# Shaping a nanobody against a DUF86 domain-containing protein

The target was a DUF86 domain-containing protein, or possibly one domain of it. The site was mostly helical, with adjoining loops, and mixed hydrophobic and polar side chains. All structures and binding outcomes here came from computational prediction rather than measurement.

Target sequence: MPRSDSERLEDALAAAQAAVSFAGALTLDELRADHLTLAALKYELLVLGEAVGGLSDSVRQSAPDLPWSQLRGLRNVVTHEYFRVSPSILHQVVTVDLPALIPRLDVLLDERQRYA

Starting nanobody: QVQLQESGGGLVQPGGSLRLSCAASGSTISGYTMGWYRQPPGKQREWVATIASGGYTKYADSVKGRFAISRDNAKNTVYLQMNDLKPEDTAVYYCNARLLLTESWGQGTQVTVSS

The two are predicted to dock like this:
């Protein structure tokens, strides 16, 4: 069975939360030295991108101010430009971008579950 | 892709002021973390200031209290107000936009502080 929009939003939210949990409290120097955590972050960003890429236009149109193209682009960068994904960029993603995104995804998931 | 174009650079005397503008096109900046960097003659590019999508600002110690970054999402533009300029502020100033794994740079605008 194909995953629903609600299931994909759950996947996206869980991946974002996991990434923040892994590294959101680390300094850049701590993260730079932690190869295992760096790999885990790339995986979670891949999952986030895949989940968002599968969402219907209806979901994206309901929240047009979210960075859908950058979110869908995560998989491509991680898989085809993996050697260019620096610890510095990953640190900013988990300390700035994902914390700002998570509550937005949470609201969107609640709306889909309420009206489904 | 967001495209960035800086303007407002020029020659100014020490103690003077300039306001740099960074006009964005191709996408709204409202979700982006915007920043200013500078490259002094013969040196590496260095961070100057950042403004988050929610409005929080952060500054390099060398410019704190003298420079102010701001954004106007309706005009799709970011500004850098530079006051009390010093010769060491002489550099090419670059605008930067970052969101997730996406990063864009402008072409730069020259600021020269000279008596």
């Amino acid at each position: 069975m194909p995953r629903s929009d609600s299931e994909r939003l759950e996947d996206a939210l869980a991946a974002a939360q996991a990434a923040v949990s892994f590294a959101g409290a680390l300094t850049l120097d701590e993260l730079r030295a932690d190869h295992l955590t760096l790999a885990a972050l790339k995986y979670e960003l891949l999952v986030l991108g895949e989940a968002v890429g599968g969402l219907s236009d209806s979901v994206r149109q309901s929240a047009p101010d979210l960075p859908w193209s950058q979110l869908r682009g995560l998989r491509n960068v991680v898989t085809h430009e993996y050697f260019r994904v620096s610890p510095s960029i990953l640190h900013q993603v988990v300390t700035v971008d994902l914390p700002a995104l998570i509550p937005r995804l949470d609201v969107l998931l609640d709306e889909r579950q309420r009206y489904a | 892709q967001v495209q960035l174009q800086e303007s407002g650079g020029g020659l100014v005397q020490p103690g003077g002021s300039l306001r740099l503008s960074c006009a964005a096109s191709g996408s709204t900046i409202s979700g982006y973390t915007m920043g200013w960097y500078r490259q002094p003659p013969g040196k590496q590019r260095e961070w100057v200031a950042t403004i988050a999508s929610g409005g929080y600002t952060k500054y390099a110690d060398s410019v704190k209290g003298r420079f102010a970054i701001s954004r106007d999402n309706a005009k799709n533009t970011v500004y850098l107000q530079m006051n009390d300029l010093k010769p060491e502020d002489t550099a090419v100033y670059y605008c930067n936009a970052r969101l997730l794994l996406t990063e864009s740079w402008g072409q730069g605008t020259q600021v020269t502080v000279s008596s």

Numbering runs sequentially along each chain, without an antibody scheme. Initially, the binder's CDR3 loop made most of the contacts through Arg98, Leu99, Leu100 and Leu101, while Tyr32 in CDR1 hydrogen-bonded to target Gln70. Every swap was made in the binder, on the best design so far, called the current lead.

## Round 1: L99N+L101V

When L99N+L101V was introduced, predicted binding weakened sharply. Binder Leu99 had rested against target Pro67 and Gln70, and binder Leu101 against target Leu45, Leu74, Val77 and Val85. The variant could not be placed reliably. A polar asparagine and a shorter valine probably buried less hydrophobic surface, though their effects could not be separated. The starting design stayed.

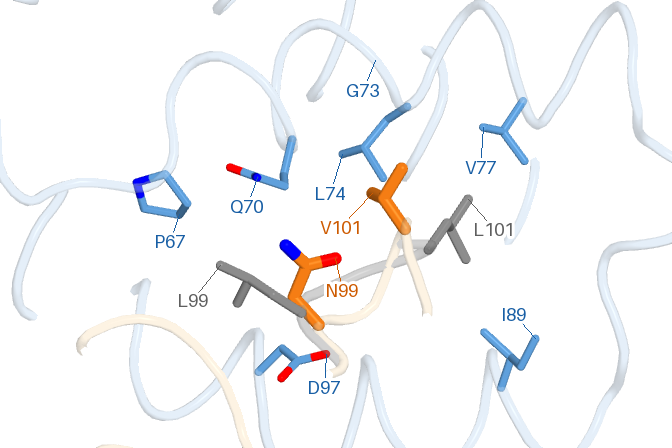
L99N+L101V laid onto the earlier pose near target Pro67, Gln70, Leu74 and Val77, with old side chains gray, new ones orange and target residues blue. The close-ups each come from a single predicted structure, whose polar contacts are dashed; a bond that most other predictions lack is treated as absent in the text.

## Round 2: G31L

The G31L variant was a keeper, predicted to bind better. Gly31 had made no lasting contact, whereas leucine reached target Pro67, Ala100 and Leu101, probably covering a previously unused hydrophobic patch. Binder Thr33 also gained a hydrogen bond to target Gln92. This became the current lead.

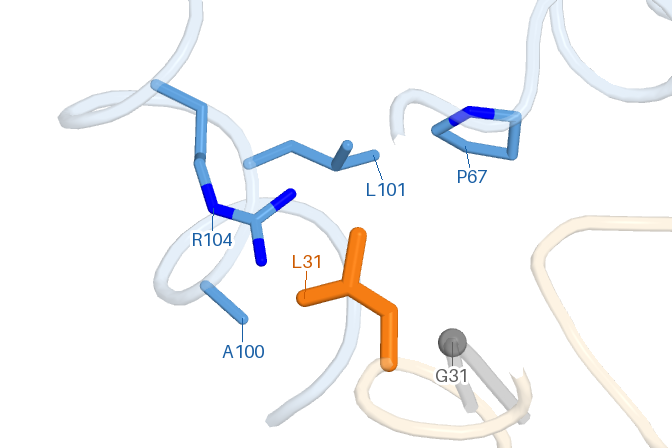
G31L beside target Pro67, Ala100 and Leu101.

## Round 3: L100I

When it came to L100I, predicted binding got much worse. Binder Leu100 had nestled against target Gln70, Leu71, Leu74 and Leu101, its backbone hydrogen-bonded to target Asp97. With isoleucine, no dependable pose emerged. Isoleucine is equally large but branches nearer the backbone, so shape probably mattered here. Leucine stayed.

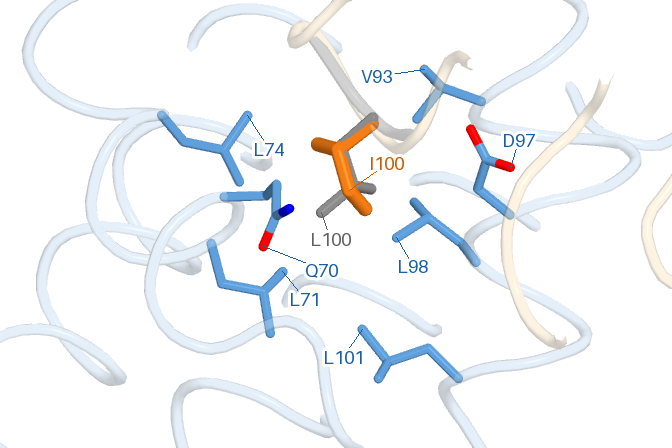
L100I among target Gln70, Leu71, Leu74 and Asp97.

## Round 4: Y32Q+T33I

The Y32Q+T33I variant was expected to be less able to bind. Gln32 only grazed target Gln70, where tyrosine had formed a hydrogen bond. Ile33 lay against target Gln92 but lacked the hydroxyl for threonine's bond. Either polar loss could have been responsible, and neither swap was kept.

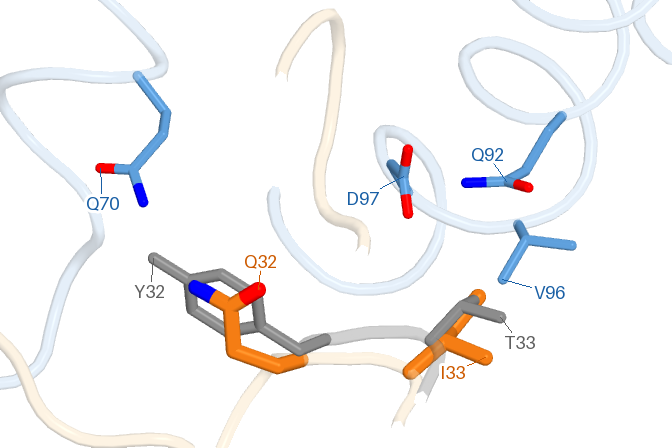
Y32Q+T33I near target Gln70 and Gln92.

## Round 5: L99F

With L99F introduced, predicted binding improved. Phenylalanine kept leucine's contacts with target Pro67 and Asp97 and added Leu71, suggesting that the larger ring filled the space more fully. Neighbouring binder Leu100 traded target Gln70 and Leu101 for packing against Asp97 and Leu98. Phe99 joined the current lead.

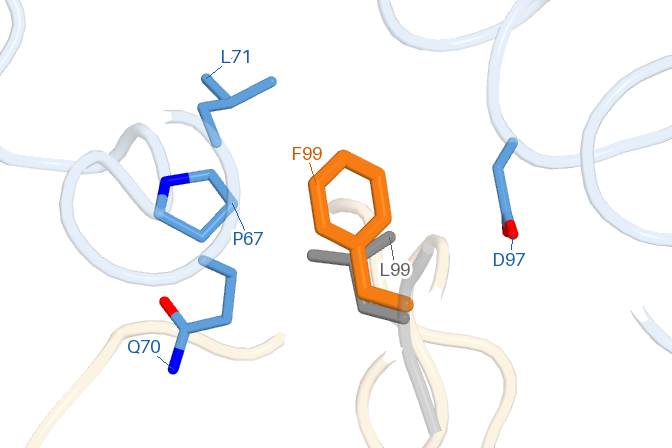
L99F beside target Pro67, Leu71 and Asp97.

## Round 6: L101F+E103N

The L101F+E103N variant bound better in the model and was a keeper. Binder Phe101 retained target Leu45, Leu74, Val77 and Val85, reached Ile89, and formed a backbone hydrogen bond to Arg84. In CDR1, Ser27 gained a hydrogen bond to target Gln70, and Ser30 to the backbone of target Asp65.

Position 103 made no stable contact before or after. Fuller packing by the ring was a plausible explanation, but removing the glutamate's charge might also have helped. Both swaps entered the current lead.

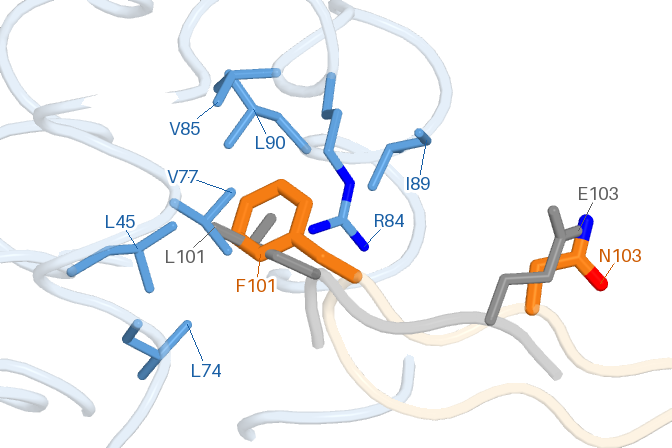
L101F+E103N with target Leu45, Leu74, Val77, Arg84 and Ile89.

## Round 7: Y32T+T102R

As for Y32T+T102R, modelled binding got far worse. Binder Tyr32 had lain against target Pro67 and Gln70, hydrogen-bonding to the latter, while the short threonine held no contact. Arg102 pressed against target Gln70, which Thr102 had only brushed, and binder Ser27 lost its bond there. Disruption around this glutamine was a likely cause, though neither swap was isolated. Both were discarded.

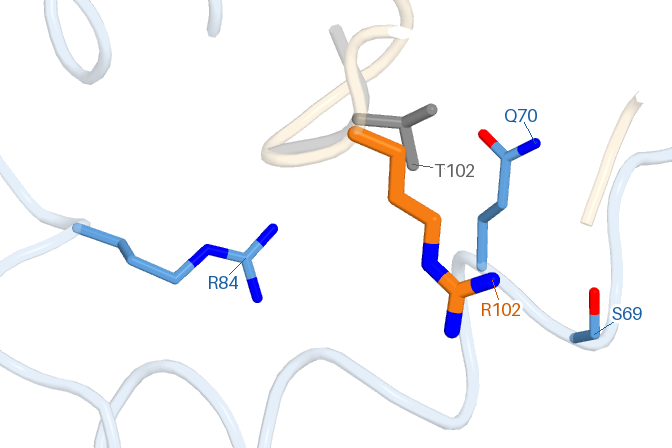
T102R near target Ser69, Gln70 and Arg84.

## Round 8: T28V

T28V was predicted to leave the binder much less able to bind. Thr28 had sat against target Asp65 and hydrogen-bonded to its backbone. Valine only skimmed target Ser86 and Ile89 in a different pose. Since valine resembles threonine in shape, the missing hydroxyl probably mattered. Threonine stayed.

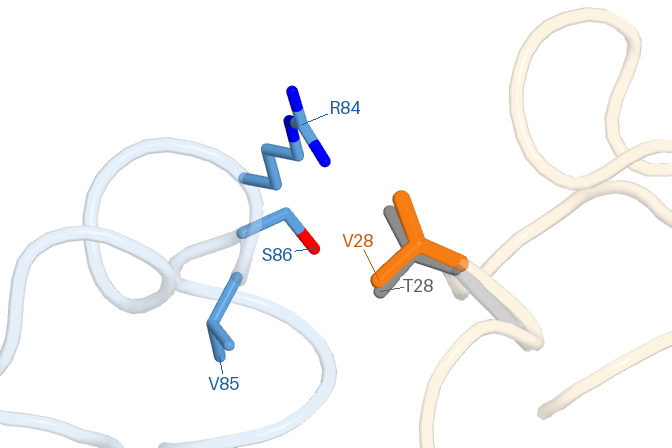
T28V, with the old binder laid onto the new pose, near target Arg84, Val85 and Ser86.

## Round 9: S27V+F99Y

Once S27V+F99Y was introduced, predicted binding fell steeply. The binder adopted another pose, where Val27 lacked serine's bond to target Gln70 and lightly touched Ser86, Ser88 and Ile89. Tyr99 met target Gln70 and Ile89, leaving Pro67, Leu71 and Asp97. Losing one hydroxyl or crowding in another might have dislodged the binder. The current lead was unchanged.

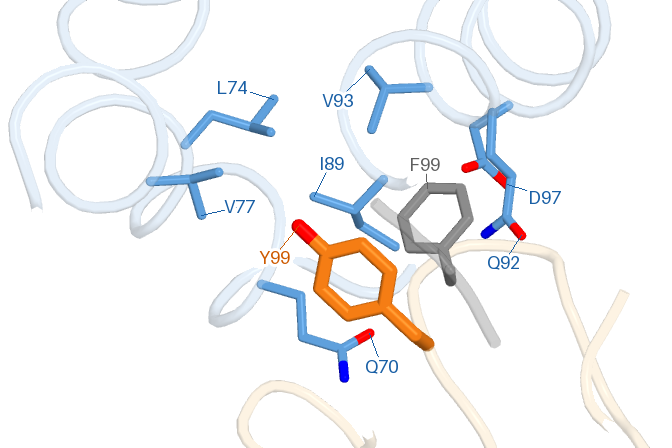
F99Y near target Gln70 and Ile89.

## Round 10: L100E

The L100E variant was dropped, with far worse predicted binding. Binder Leu100 had been surrounded by target Gln70, Leu71, Leu74, Val93 and Asp97, and glutamate yielded no trustworthy pose. Burying a negative charge among hydrophobic residues and beside an aspartate was probably costly. Together with round 3, this suggested that both shape and hydrophobicity counted.

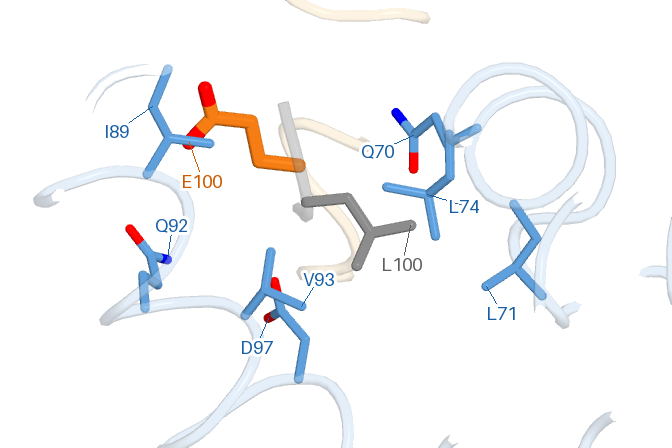
L100E among target Leu71, Leu74, Val93 and Asp97.

## Round 11: R98Y

When it came to R98Y, computed binding got much worse. Tyrosine still lay against target Gln92 but lost arginine's hydrogen bond to it. CDR1 also rearranged: binder Ser27 switched from target Gln70 to the Asp65 backbone, where binder Thr28 and Ser30 lost their bonds. A new bond from binder Thr33 to target Gln92 apparently could not compensate. Arginine, long and flexible, stayed.

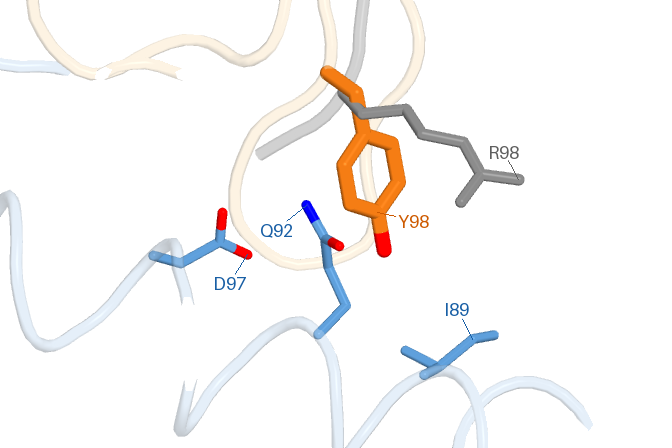
R98Y beside target Ile89, Gln92 and Asp97.

## Round 12: F99L

F99L was expected to leave the binder far less able to bind. Restoring leucine preserved contact with target Pro67 and Asp97 but gave up Gln70 and Leu71. The pose shifted, and binder Ser27 and Thr28 lost their hydrogen bonds. This echoed round 5 and suggested that the ring also helped hold CDR1 in position. Phe99 remained.

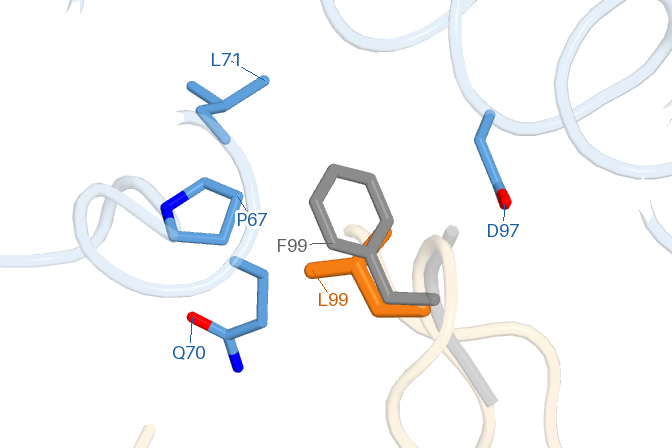
F99L beside target Pro67, Gln70, Leu71 and Asp97.

## Round 13: T28H

With T28H introduced, predicted binding weakened greatly. Threonine's hold on target Asp65 vanished, and histidine leaned against target Arg84 in a different pose. Histidine can form hydrogen bonds, so this result and round 8 suggested a need for a small side chain with a well-placed hydroxyl. The swap was set aside.

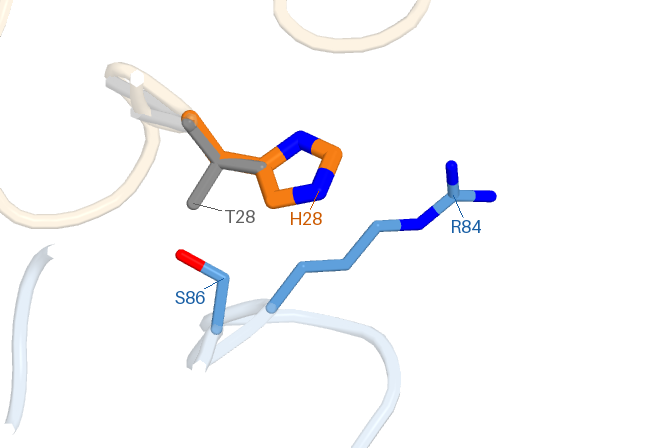
T28H, with the old binder laid onto the new pose, near target Arg84 and Ser86.

## Round 14: S53G

The S53G variant bound far worse in the model and was dropped. Ser53, in the binder's CDR2, had only brushed target Ala100, and glycine made no regular contact. Binder Arg98 also lost its bond to target Gln92. Added loop flexibility was a possible cause, but the contacts did not explain so large a decline.

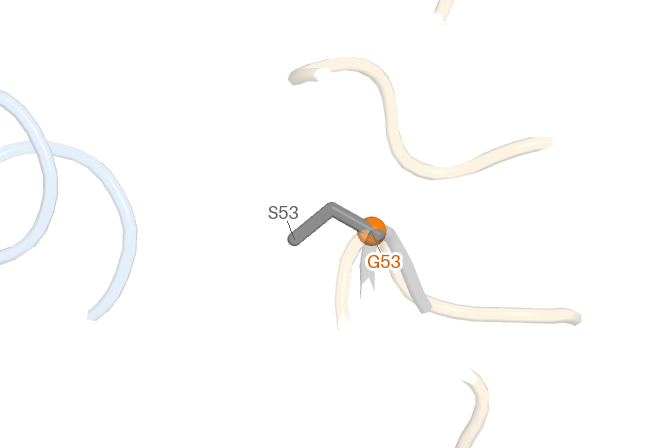
S53G, with the old binder laid onto the new pose and no target residue close enough to draw.

## Round 15: S27D

As for S27D, predicted binding got much worse. Serine's hydrogen bond to target Gln70 disappeared, and in a different pose aspartate bonded to target Ser86 and rested against Ile89. Its charge may have suited the original position poorly, since target Asp65 lay beside this loop. Serine stayed.

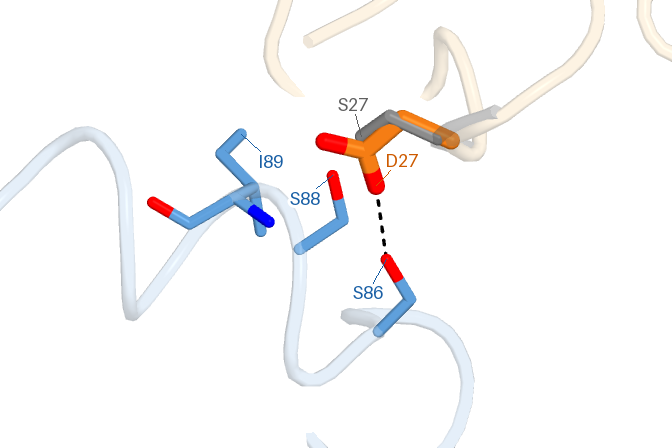
S27D, with the old binder laid onto the new pose, near target Ser86, Ser88 and Ile89.

## Round 16: S27V+F101G

The S27V+F101G variant was expected to be much less able to bind. Val27 made no lasting contact, and binder Ser30 lost its bond to target Asp65. Gly101 gave up the ring's hydrophobic contacts and the backbone bond to target Arg84, merely grazing Ile89, Val93 and Asp97. Emptying that pocket was probably costly, although the swaps' shares were unknown. Neither was kept.

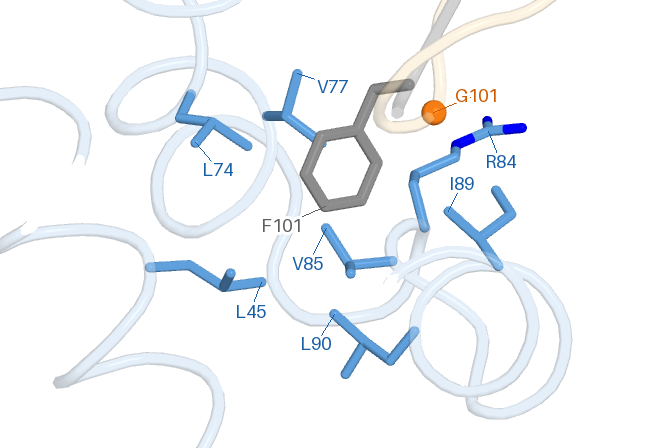
F101G with target Leu45, Leu74, Val77, Val85 and Ile89.

## What this target wants from a binder

The best design came from round 6 and carried G31L+L99F+L101F+E103N. Its interface was modelled with confidence, and it was predicted to bind far better than the starting nanobody.

Final sequence: QVQLQESGGGLVQPGGSLRLSCAASGSTISLYTMGWYRQPPGKQREWVATIASGGYTKYADSVKGRFAISRDNAKNTVYLQMNDLKPEDTAVYYCNARFLFTNSWGQGTQVTVSS

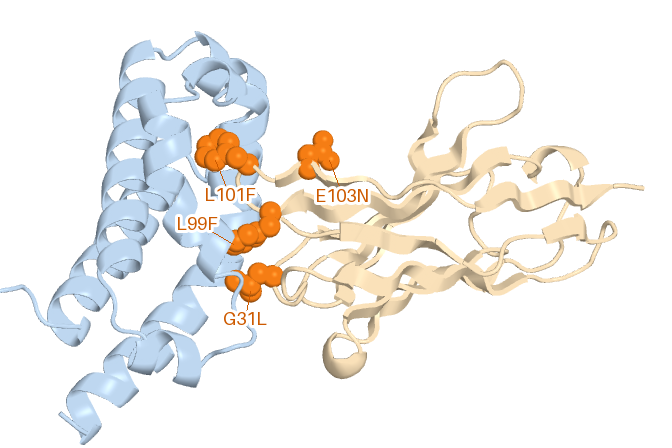
The final complex, with the target pale blue, the binder pale orange and side chains that differ from the start as orange spheres.

The predictions favored a hydrophobic CDR3 core. Binder Phe99 covered target Pro67 and Leu71, binder Leu100 fitted among target Leu71, Leu74 and Val93, and binder Phe101 occupied the pocket lined by target Leu45, Leu74, Val77, Val85 and Ile89. From CDR1, Leu31 extended this packing to target Leu66, Pro67, Ala100 and Leu101.

Around that core, they favored precise hydrogen bonding: binder Ser27 and Tyr32 to target Gln70, small hydroxyl-bearing Thr28 and Ser30 to the target's Asp65 backbone, and binder Arg98 to target Gln92.

They disfavored isoleucine or a negative charge at binder position 100, a return to leucine at 99, glycine at 53, and replacing the hydrogen-bonding residues at 27, 28 or 98. Smaller side chains at 32 and 101 also accompanied weaker predicted binding, though only in paired swaps.